Mutations in a minibinder designed against Enterococcus propanediol dehydratase

A protein surface made of helix and loop poses a twofold chemical problem: a binder must cover its nonpolar side chains while finding partners for any polar groups that it shuts away from water. Here the surface belonged to propanediol dehydratase from Enterococcus, possibly a single domain of it, and the binder was a helical miniprotein of 71 residues. All structures and outcomes were computational predictions, and none was tested by experiment.

Target sequence: MDKPAIIVYAEKLEEGLLNAFLYGIEEESIPYRVERKVYTDAAQTAYEAALASPLNVGIGYYQDTLCLHHKSLKRMEPYQVLAHVSIVPHVILRNFGSNAARIVKNTPLKSLELLEVNQ

Starting binder sequence: NKIIKLIEAMIELIEGESEEAYKALKELLEKLKSGEVTPEEVKEALKEADKKNDPGGYFKYLIYQVEKIIN

Modelled complex:
Amino acid sequence: MDKPAIIVYAEKLEEGLLNAFLYGIEEESIPYRVERKVYTDAAQTAYEAALASPLNVGIGYYQDTLCLHHKSLKRMEPYQVLAHVSIVPHVILRNFGSNAARIVKNTPLKSLELLEVNQ
Amino acid sequence: NKIIKLIEAMIELIEGESEEAYKALKELLEKLKSGEVTPEEVKEALKEADKKNDPGGYFKYLIYQVEKIIN
């Protein structure tokens, strides 16, 4: 029987960026396991992680994109997507990690919104 | 001014996270509001700050957004 864990597939993610969002999961006191795996894109990678997770929550990294997924969602429709991981403020990465744990805990998610220039 | 709004939002986001970045952005914001610096000069100042130290990724994000405004 597998121990409860959020599964993180983080192949090629820079360690500082990885640690930034892992702190968010740790902050919420939910166990996690990091593995070096990658699939065809971030959504698929996260979905596979969710399928492997005893807690049904997965995080996947692919080409500067993080996806948060749940086993019950459609494969191509992840819960959240965070693009441009290499340039987002680390506080946003921490919130992303916290949200993975908050899905497990069924508590309100933190905002990942950043001001963007649309015009 | 879109760049002013962007910097103000970042200052609010990082308040309490990094005193060094907060102070640097406040100073840059005042120069931009007074007309002492142009949008291009704001971009270059952010690039210089990033070279020195940007452990929270604040300057990188701003550079990305400012480039979209200028270009």
């Amino acid at each position: 029987m597998d121990k409860p864990a959020i599964i993180v597939y983080a192949e090629k993610l820079e360690e500082g960026l990885l640690n930034a969002f892992l702190y968010g999961i740790e902050e919420e006191s939910i166990p996690y396991r990091v593995e070096r795996k990658v699939y065809t894109d971030a959504a698929q990678t996260a979905y596979e992680a969710a399928l492997a997770s005893p807690l049904n929550v997965g995080i996947g990294y692919y080409q500067d994109t993080l996806c948060l997924h749940h086993k019950s969602l459609k494969r191509m429709e992840p819960y959240q997507v965070l693009a441009h991981v290499s340039i987002v403020p680390h506080v946003i990465l921490r919130n992303f990690g916290s949200n993975a744990a908050r899905i497990v805990k069924n508590t309100p998610l933190k905002s990942l919104e950043l001001l963007e220039v649309n015009q | 001014n879109k760049i002013i709004k962007l910097i103000e939002a970042m200052i609010e986001l990082i308040e309490g996270e990094s005193e060094e970045a907060y102070k640097a952005l406040k100073e840059l914001l005042e120069k931009l509001k007074s007309g002492e610096v142009t949008p291009e000069e704001v971009k270059e100042a952010l690039k210089e700050a990033d070279k020195k130290n940007d452990p929270g990724g604040y300057f990188k994000y701003l550079i990305y957004q400012v480039e979209k405004i200028i270009n």

Each design was made from the running best and compared with it. Mutations always refer to the binder. The starting design, which had no reliably modelled position on the target, served as the first running best.

Predicted binding strength for the A9L+Y61F+I69E variant was lower than for the running best. These mutations enlarged a side chain in helix 1 and, in helix 4, removed a hydroxyl and replaced a nonpolar group with an acid. Neither parent nor variant was placed with confidence, so contacts could not explain the decline, and the mutations were dropped.

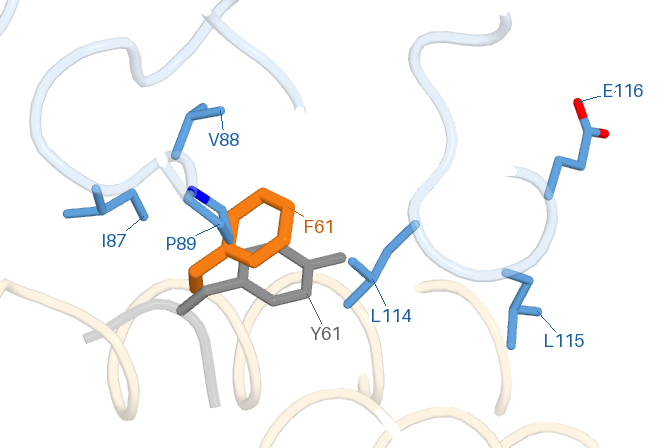
Close-up of Y61F near target Ile87, Val88, Pro89 and Leu115, with the old side chain gray, the new one orange and target residues blue. Throughout, dashed lines are the polar contacts of just the one model drawn; the discussion ignores those that don't recur across predictions.

Once K2G+I69V was in the sequence, predicted affinity was essentially unchanged. Removing a charged side chain at the start of helix 1 and trimming a methyl group in helix 4 left the binder's position as uncertain as before. The starting design was retained.

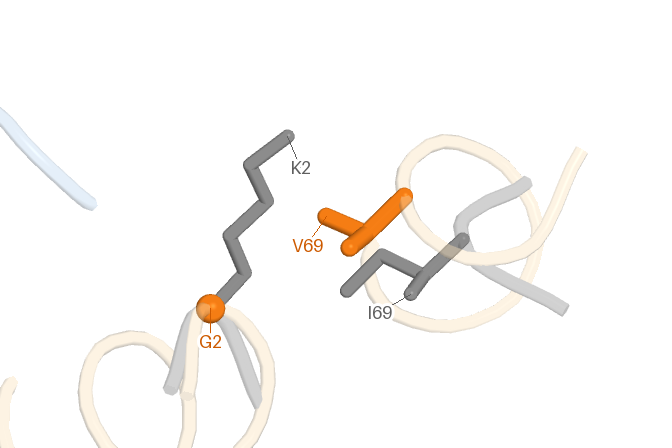
Close-up of K2G+I69V, with the old binder laid onto the new pose and no target residue close enough to be drawn.

Introducing Y64M into the binder lowered its predicted affinity for the target. A flexible thioether replaced an aromatic ring in helix 4, but there was no dependable model of the complex from which to read a cause. Tyr64 was kept.

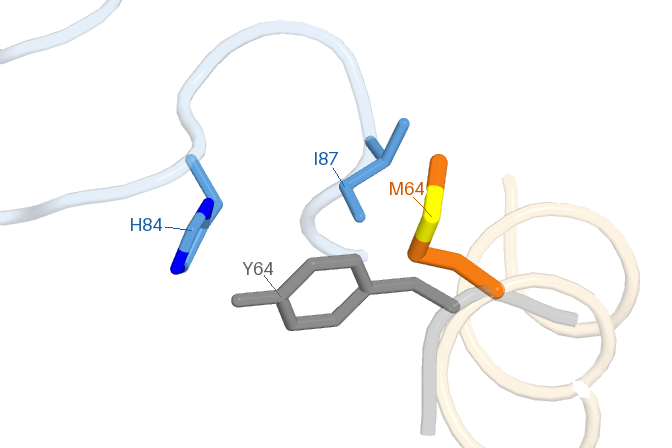
Close-up of Y64M with target His84 and Ile87.

The A9V+Y61Q variant was predicted to bind more weakly than the running best. It put a β-branched residue, generally less suited to helices than alanine, into helix 1 and exchanged a ring for an amide in helix 4. With the binding geometry still unresolved, neither mutation could be singled out, and both were discarded.

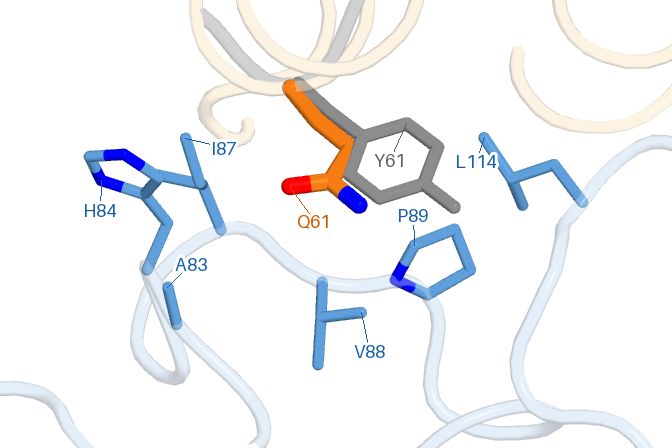
Close-up of Y61Q near target Ile87, Val88, Pro89 and Leu114, with the old binder laid onto the new pose.

With G56M+G57H in the sequence, predicted affinity was much higher, and this design became the running best. The binder now took up a defined position, in which Met56 lay against target His90 and His57 against target Ile87. Both mutations fell in the loop before helix 4. Replacing adjacent glycines probably restricted that loop while adding surface for packing, although the individual contributions were not separated.

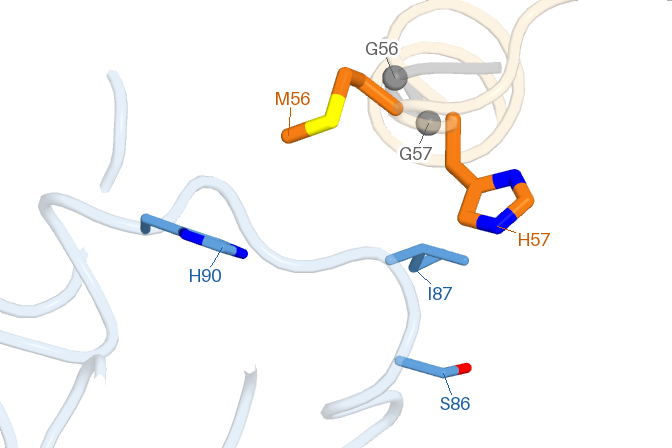
Close-up of G56M+G57H with target Ser86, Ile87 and His90, the old binder laid onto the new pose.

Introducing L13S+H57N sharply lowered predicted affinity, and the pair was rejected. Binder Leu13, in helix 1, had covered target Pro89 and Val91, while His57 had rested on target Ile87. The variant could no longer be placed reliably. A small, polar serine is a poor cover for a nonpolar patch, but the loop mutation may also have contributed.

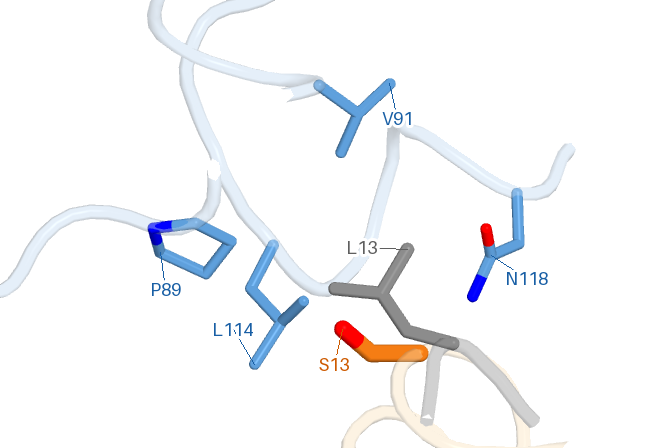
Close-up of L13S near target Pro89 and Val91, with the variant laid onto the earlier design's pose.

Predicted binding for K52F+M56G+H57I was far weaker than for the running best, which was retained. Binder Lys52, in helix 3, had made no lasting contact, whereas Met56 and His57 had met target His90 and Ile87. The defined binding geometry disappeared, plausibly because the loop regained a flexible glycine and lost its imidazole, though an effect of the new phenylalanine could not be excluded.

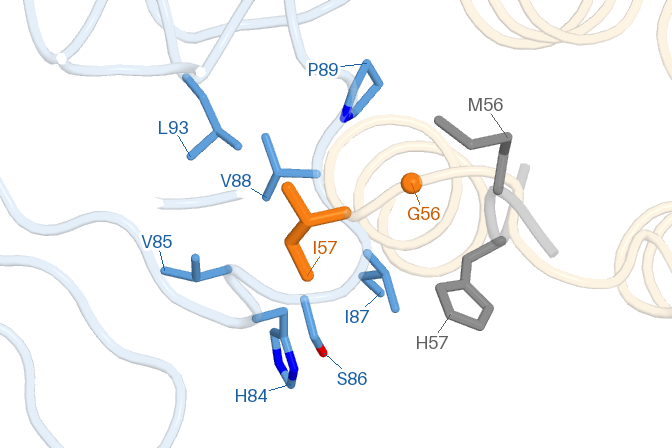
Close-up of M56G+H57I near target Ser86, Ile87, Val88 and Pro89, with the variant laid onto the earlier design's pose.

Once Y64N was in place, predicted affinity was higher, and the mutation was carried forward. Binder Tyr64 had leaned on target His84, whereas the smaller asparagine met Ile87 and the binder shifted. In helix 1, Leu6 gained contact with target Val117, Met10 with Pro89 and Leu13 with Ile92. Ala9 and Met10 left target Leu114, and the Ala9 backbone lost its hydrogen bond to target Asn118. The benefit may therefore have come from the resettling of helix 1 more than from the amide itself.

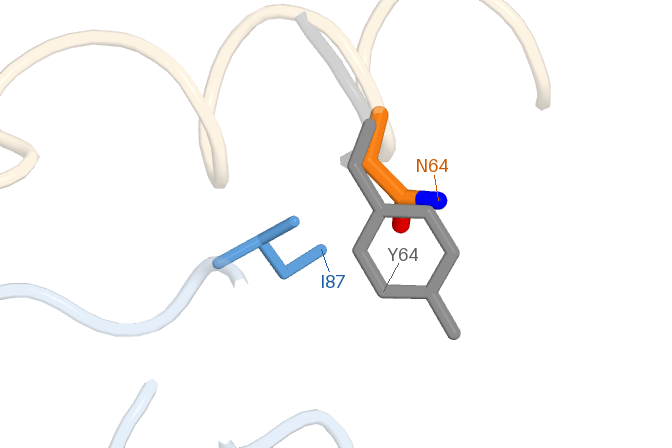
Close-up of Y64N with target Ile87, the old binder laid onto the new pose.

Introducing K47E+M56N+F59Y raised predicted affinity and gave a new running best. Like the methionine before it, Asn56 rested against target His90 and shared a main-chain hydrogen bond with it, an interaction that needs no particular side chain. Binder positions 47, in helix 3, and 59, in the loop, made no persistent contact with the target before or after. The contacts thus did not explain the gain.

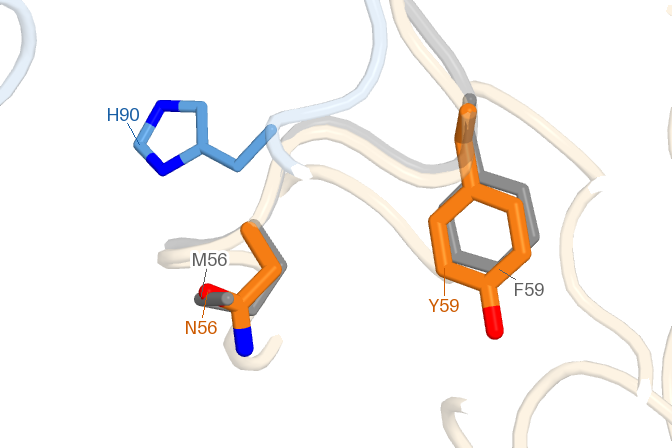
Close-up of M56N+F59Y with target His90.

The M10E+P55N+I69L variant was expected to bind far more weakly than the running best and was set aside. In the parent, Met10 had covered target Pro89, the Pro55 backbone had hydrogen-bonded to target His90, and Ile69 had lain against target Val117. No dependable arrangement survived. A carboxylate beside a nonpolar ring, a looser loop and altered branching at position 69 were all possible causes.

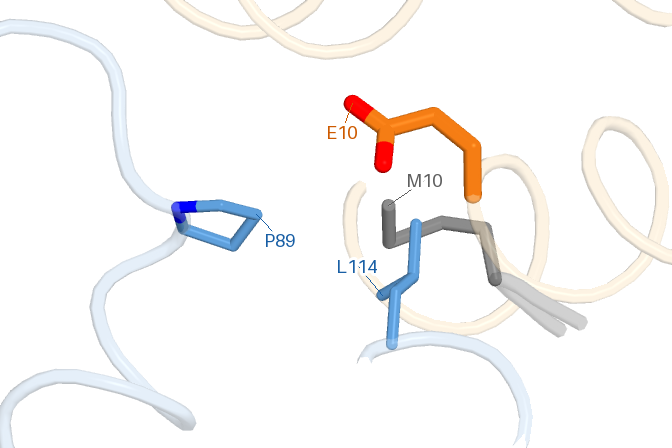
Close-up of M10E with target Pro89 and Leu114.

With H57N alone, predicted affinity was lower, so histidine was kept. His57 had hydrogen-bonded to the backbone of target Ser86 and lain against His90. Asparagine preserved these interactions, added a hydrogen bond to the Val88 backbone and touched Ile87 and Val88. Binder Asn56 also gained a hydrogen bond to target His90, and Tyr58 and Tyr61 reached target Pro89. However, Tyr61 lost its main-chain hydrogen bond with target Ile87 and its packing against Leu115, which suggested that the local gains came at the cost of seating helix 4.

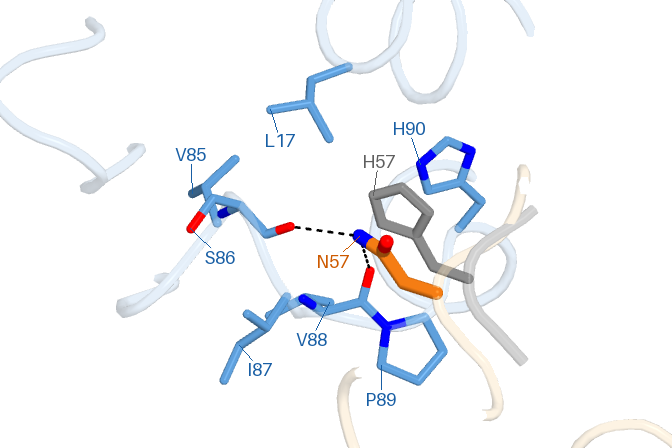
Close-up of H57N with target Ser86, Ile87, Val88, Pro89 and His90.

Introducing L6F+H57S+K60D greatly reduced predicted affinity, and none of these mutations was kept. Binder Leu6 had fitted against target Leu115 and Val117, His57 had bridged Ser86 and His90, and Lys60 had lain along Ile87. The variant had no well-defined position. Phenylalanine may have been too bulky, serine too short, or aspartate a poor substitute for the long hydrocarbon stem of lysine.

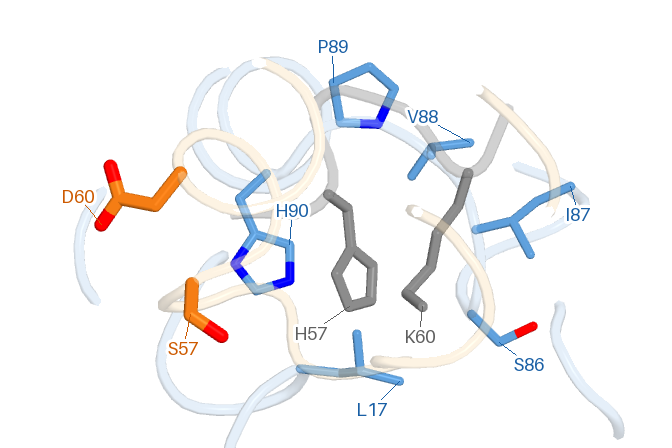
Close-up of H57S+K60D near target Ser86, Ile87 and His90, with the variant laid onto the earlier design's pose.

Predicted binding strength for H57T+I69V was far below that of the running best, and the pair was dropped. Thr57 touched target Ile87 but lacked the interactions of histidine with Ser86 and His90, while the shorter Val69 no longer held target Val117. The binder moved: Tyr61 gained target Val88 and Pro89, Ala9 traded Leu115 for Leu114, and Met10 and Leu13 left Pro89 and Ile92, respectively. Shortening side chains at both ends of helix 4 seemingly unsettled helix 1 as well.

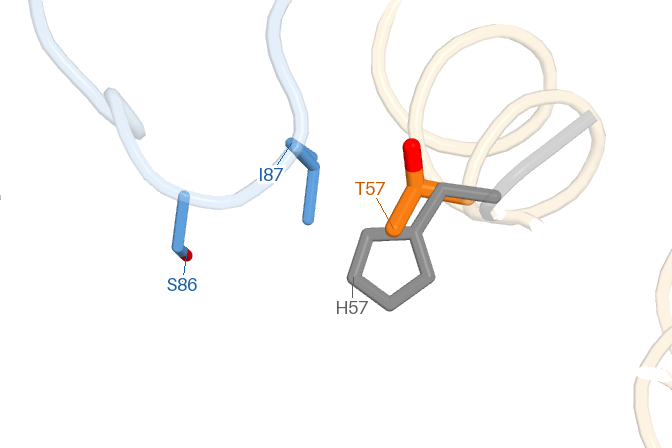
Close-up of H57T with target Ser86 and Ile87, the old binder laid onto the new pose.

Once Q65L was in the sequence, predicted affinity was lower, and Gln65 was retained. This helix 4 glutamine had hydrogen-bonded to the backbone of target Val117. Leucine instead packed against Leu115 and Val117, and binder Tyr61 gained contact with target Val88. The added nonpolar contact apparently did not compensate for depriving a backbone group of its partner.

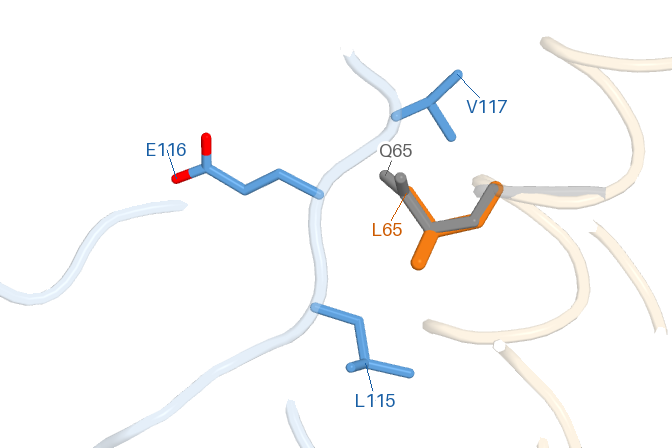
Close-up of Q65L with target Leu115, Glu116 and Val117.

Introducing Q65D lowered predicted affinity steeply, and it too was rejected. The shorter aspartate only grazed target Leu115, Glu116 and Val117, and the backbone hydrogen bond was gone. Binder Tyr61 gained target Val88 but lost both its packing against Leu115 and its hydrogen bond to that residue's backbone. Polarity alone was evidently insufficient, and repulsion from Glu116 may have added to the penalty.

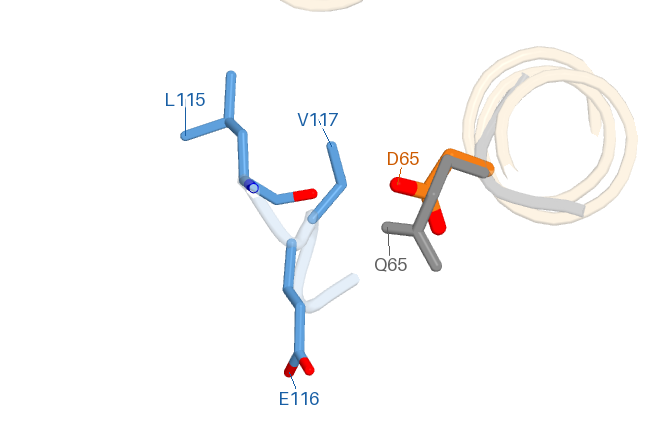
Close-up of Q65D with target Leu115, Glu116 and Val117.

Predicted binding for the K5R variant was about level with the running best. Lysine and arginine at this helix 1 position both merely brushed target Leu115, as might be expected for similar residues at the rim of an interface. Lys5 stayed.

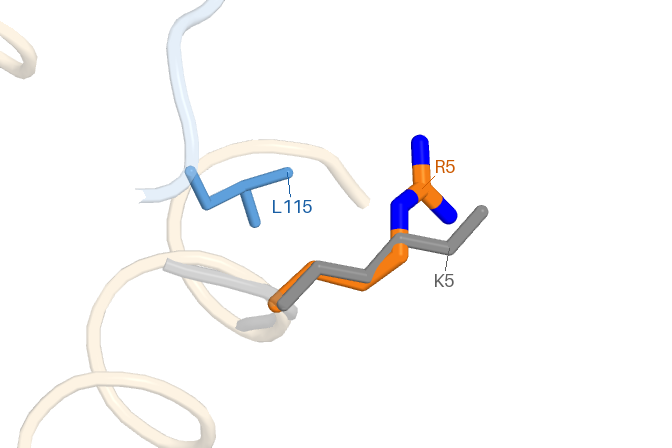
Close-up of K5R with target Leu115.

With L13I+N64Y in the sequence, predicted affinity was higher, and this design became the running best. Binder Leu13 had touched target Pro89, Val91 and Ile92, of which isoleucine kept only Ile92. The restored Tyr64 spanned target His84 and Ile87, where asparagine had reached only Ile87. Broader coverage by the ring may have helped, but the pair was not separated, and the earlier gain from Y64N suggested that the preference here depended on the rest of the binder.

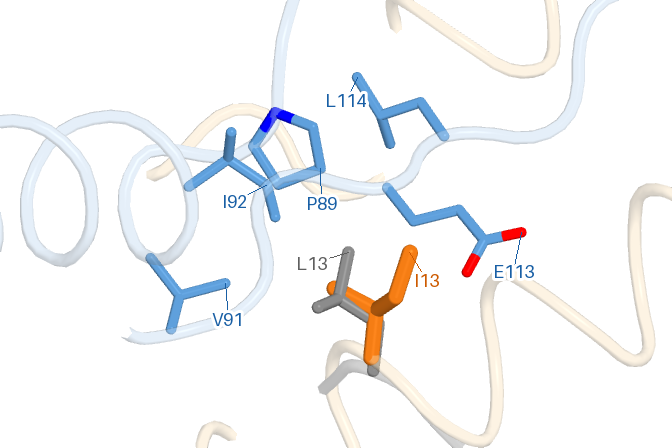
Close-up of L13I with target Pro89, Val91 and Ile92.

Introducing Y61E+Y64Q+I69M caused a large fall in predicted affinity, and the running best was retained. Binder Tyr61 had packed among target Ile87, Val88, Leu114 and Leu115 and hydrogen-bonded to the backbones of Ile87 and Leu115. Tyr64 had covered His84 and Ile87, and Ile69 had met Val117. The variant could not be positioned with confidence. Placing a charge in the nonpolar surroundings of Tyr61 was a likely cause, but it was not isolated from the other helix 4 changes.

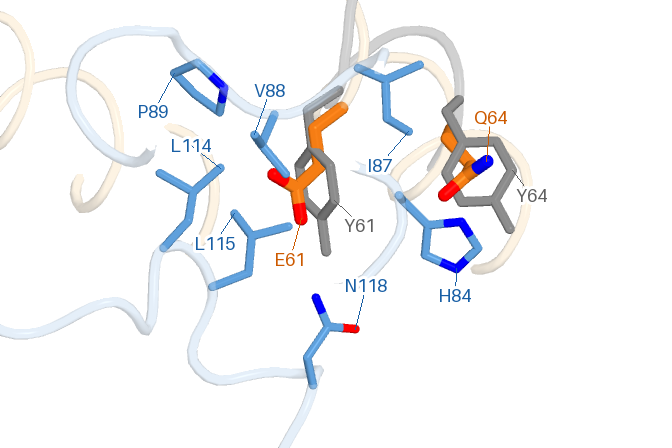
Close-up of Y61E+Y64Q with target His84, Ile87, Val88, Leu114 and Leu115.

The P55Q variant was predicted to bind far more weakly than the running best and was not kept. Although binder Pro55 had by then made only marginal contact with target His90, its replacement left no reliable model of the complex. Direct contact hardly explained this. Proline restricts the backbone, and it may have held the loop so that Asn56 and His57 faced the target.

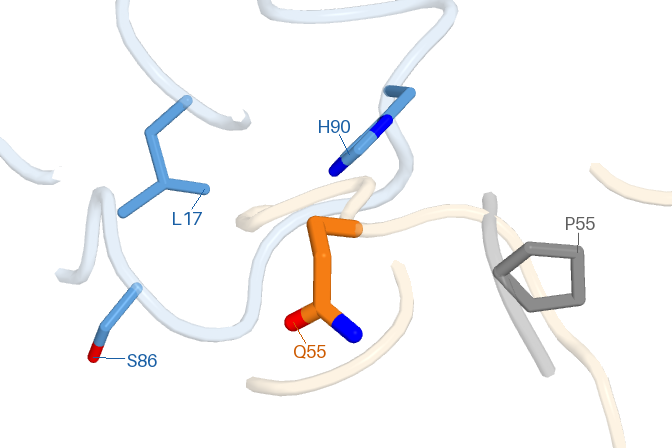
Close-up of P55Q near target Leu17, Ser86 and His90, with the variant laid onto the earlier design's pose.

The best design overall carried L13I+K47E+G56N+G57H+F59Y relative to the start, with position 64 returned to tyrosine. It had a confidently modelled interface and was predicted to bind far more strongly than the starting design.

Final binder sequence: NKIIKLIEAMIEIIEGESEEAYKALKELLEKLKSGEVTPEEVKEALEEADKKNDPNHYYKYLIYQVEKIIN

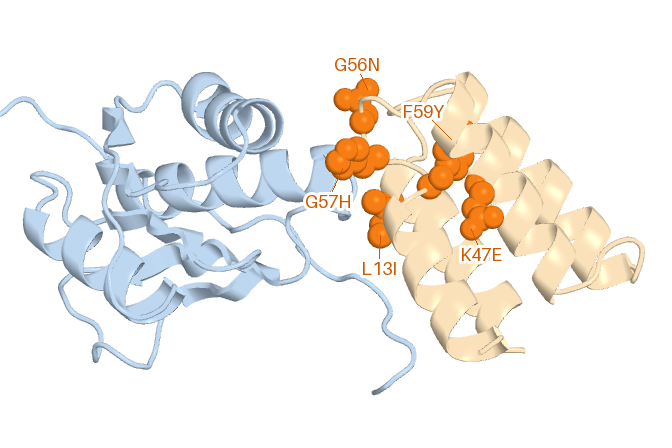
The whole final complex, with the target pale blue, the binder pale orange and side chains that differ from the start shown as orange spheres.

Taken together, the predictions favored a binder that covered this target's nonpolar side chains while hydrogen-bonding to its loop backbone. Binder Tyr61 was central, with its ring among target Ile87, Val88, Leu114 and Leu115. Gln65 supplied a long, neutral amide for the backbone of target Val117, and both leucine and aspartate fared worse. The binder loop did best with a rigid Pro55, with Asn56 paired to the main chain of target His90, and with His57 reaching Ser86 and His90.

Around these, the favored design used nonpolar side chains, most of them not tested individually: Leu6, Ala9 and Ile69 against target Leu115 or Val117, Met10 against Pro89, and Ile13 against Ile92. Binder Lys60 and Tyr64 covered target Ile87, although position 64 also accepted asparagine. Binder Glu17, which was never varied, touched target Val91 and formed a salt bridge with Arg94. The predictions disfavored glycines in the loop at positions 56 and 57, loss of Pro55 or His57, combinations that put acidic or small polar residues against nonpolar patches, and extra packing gained at the expense of a hydrogen bond to the target's backbone.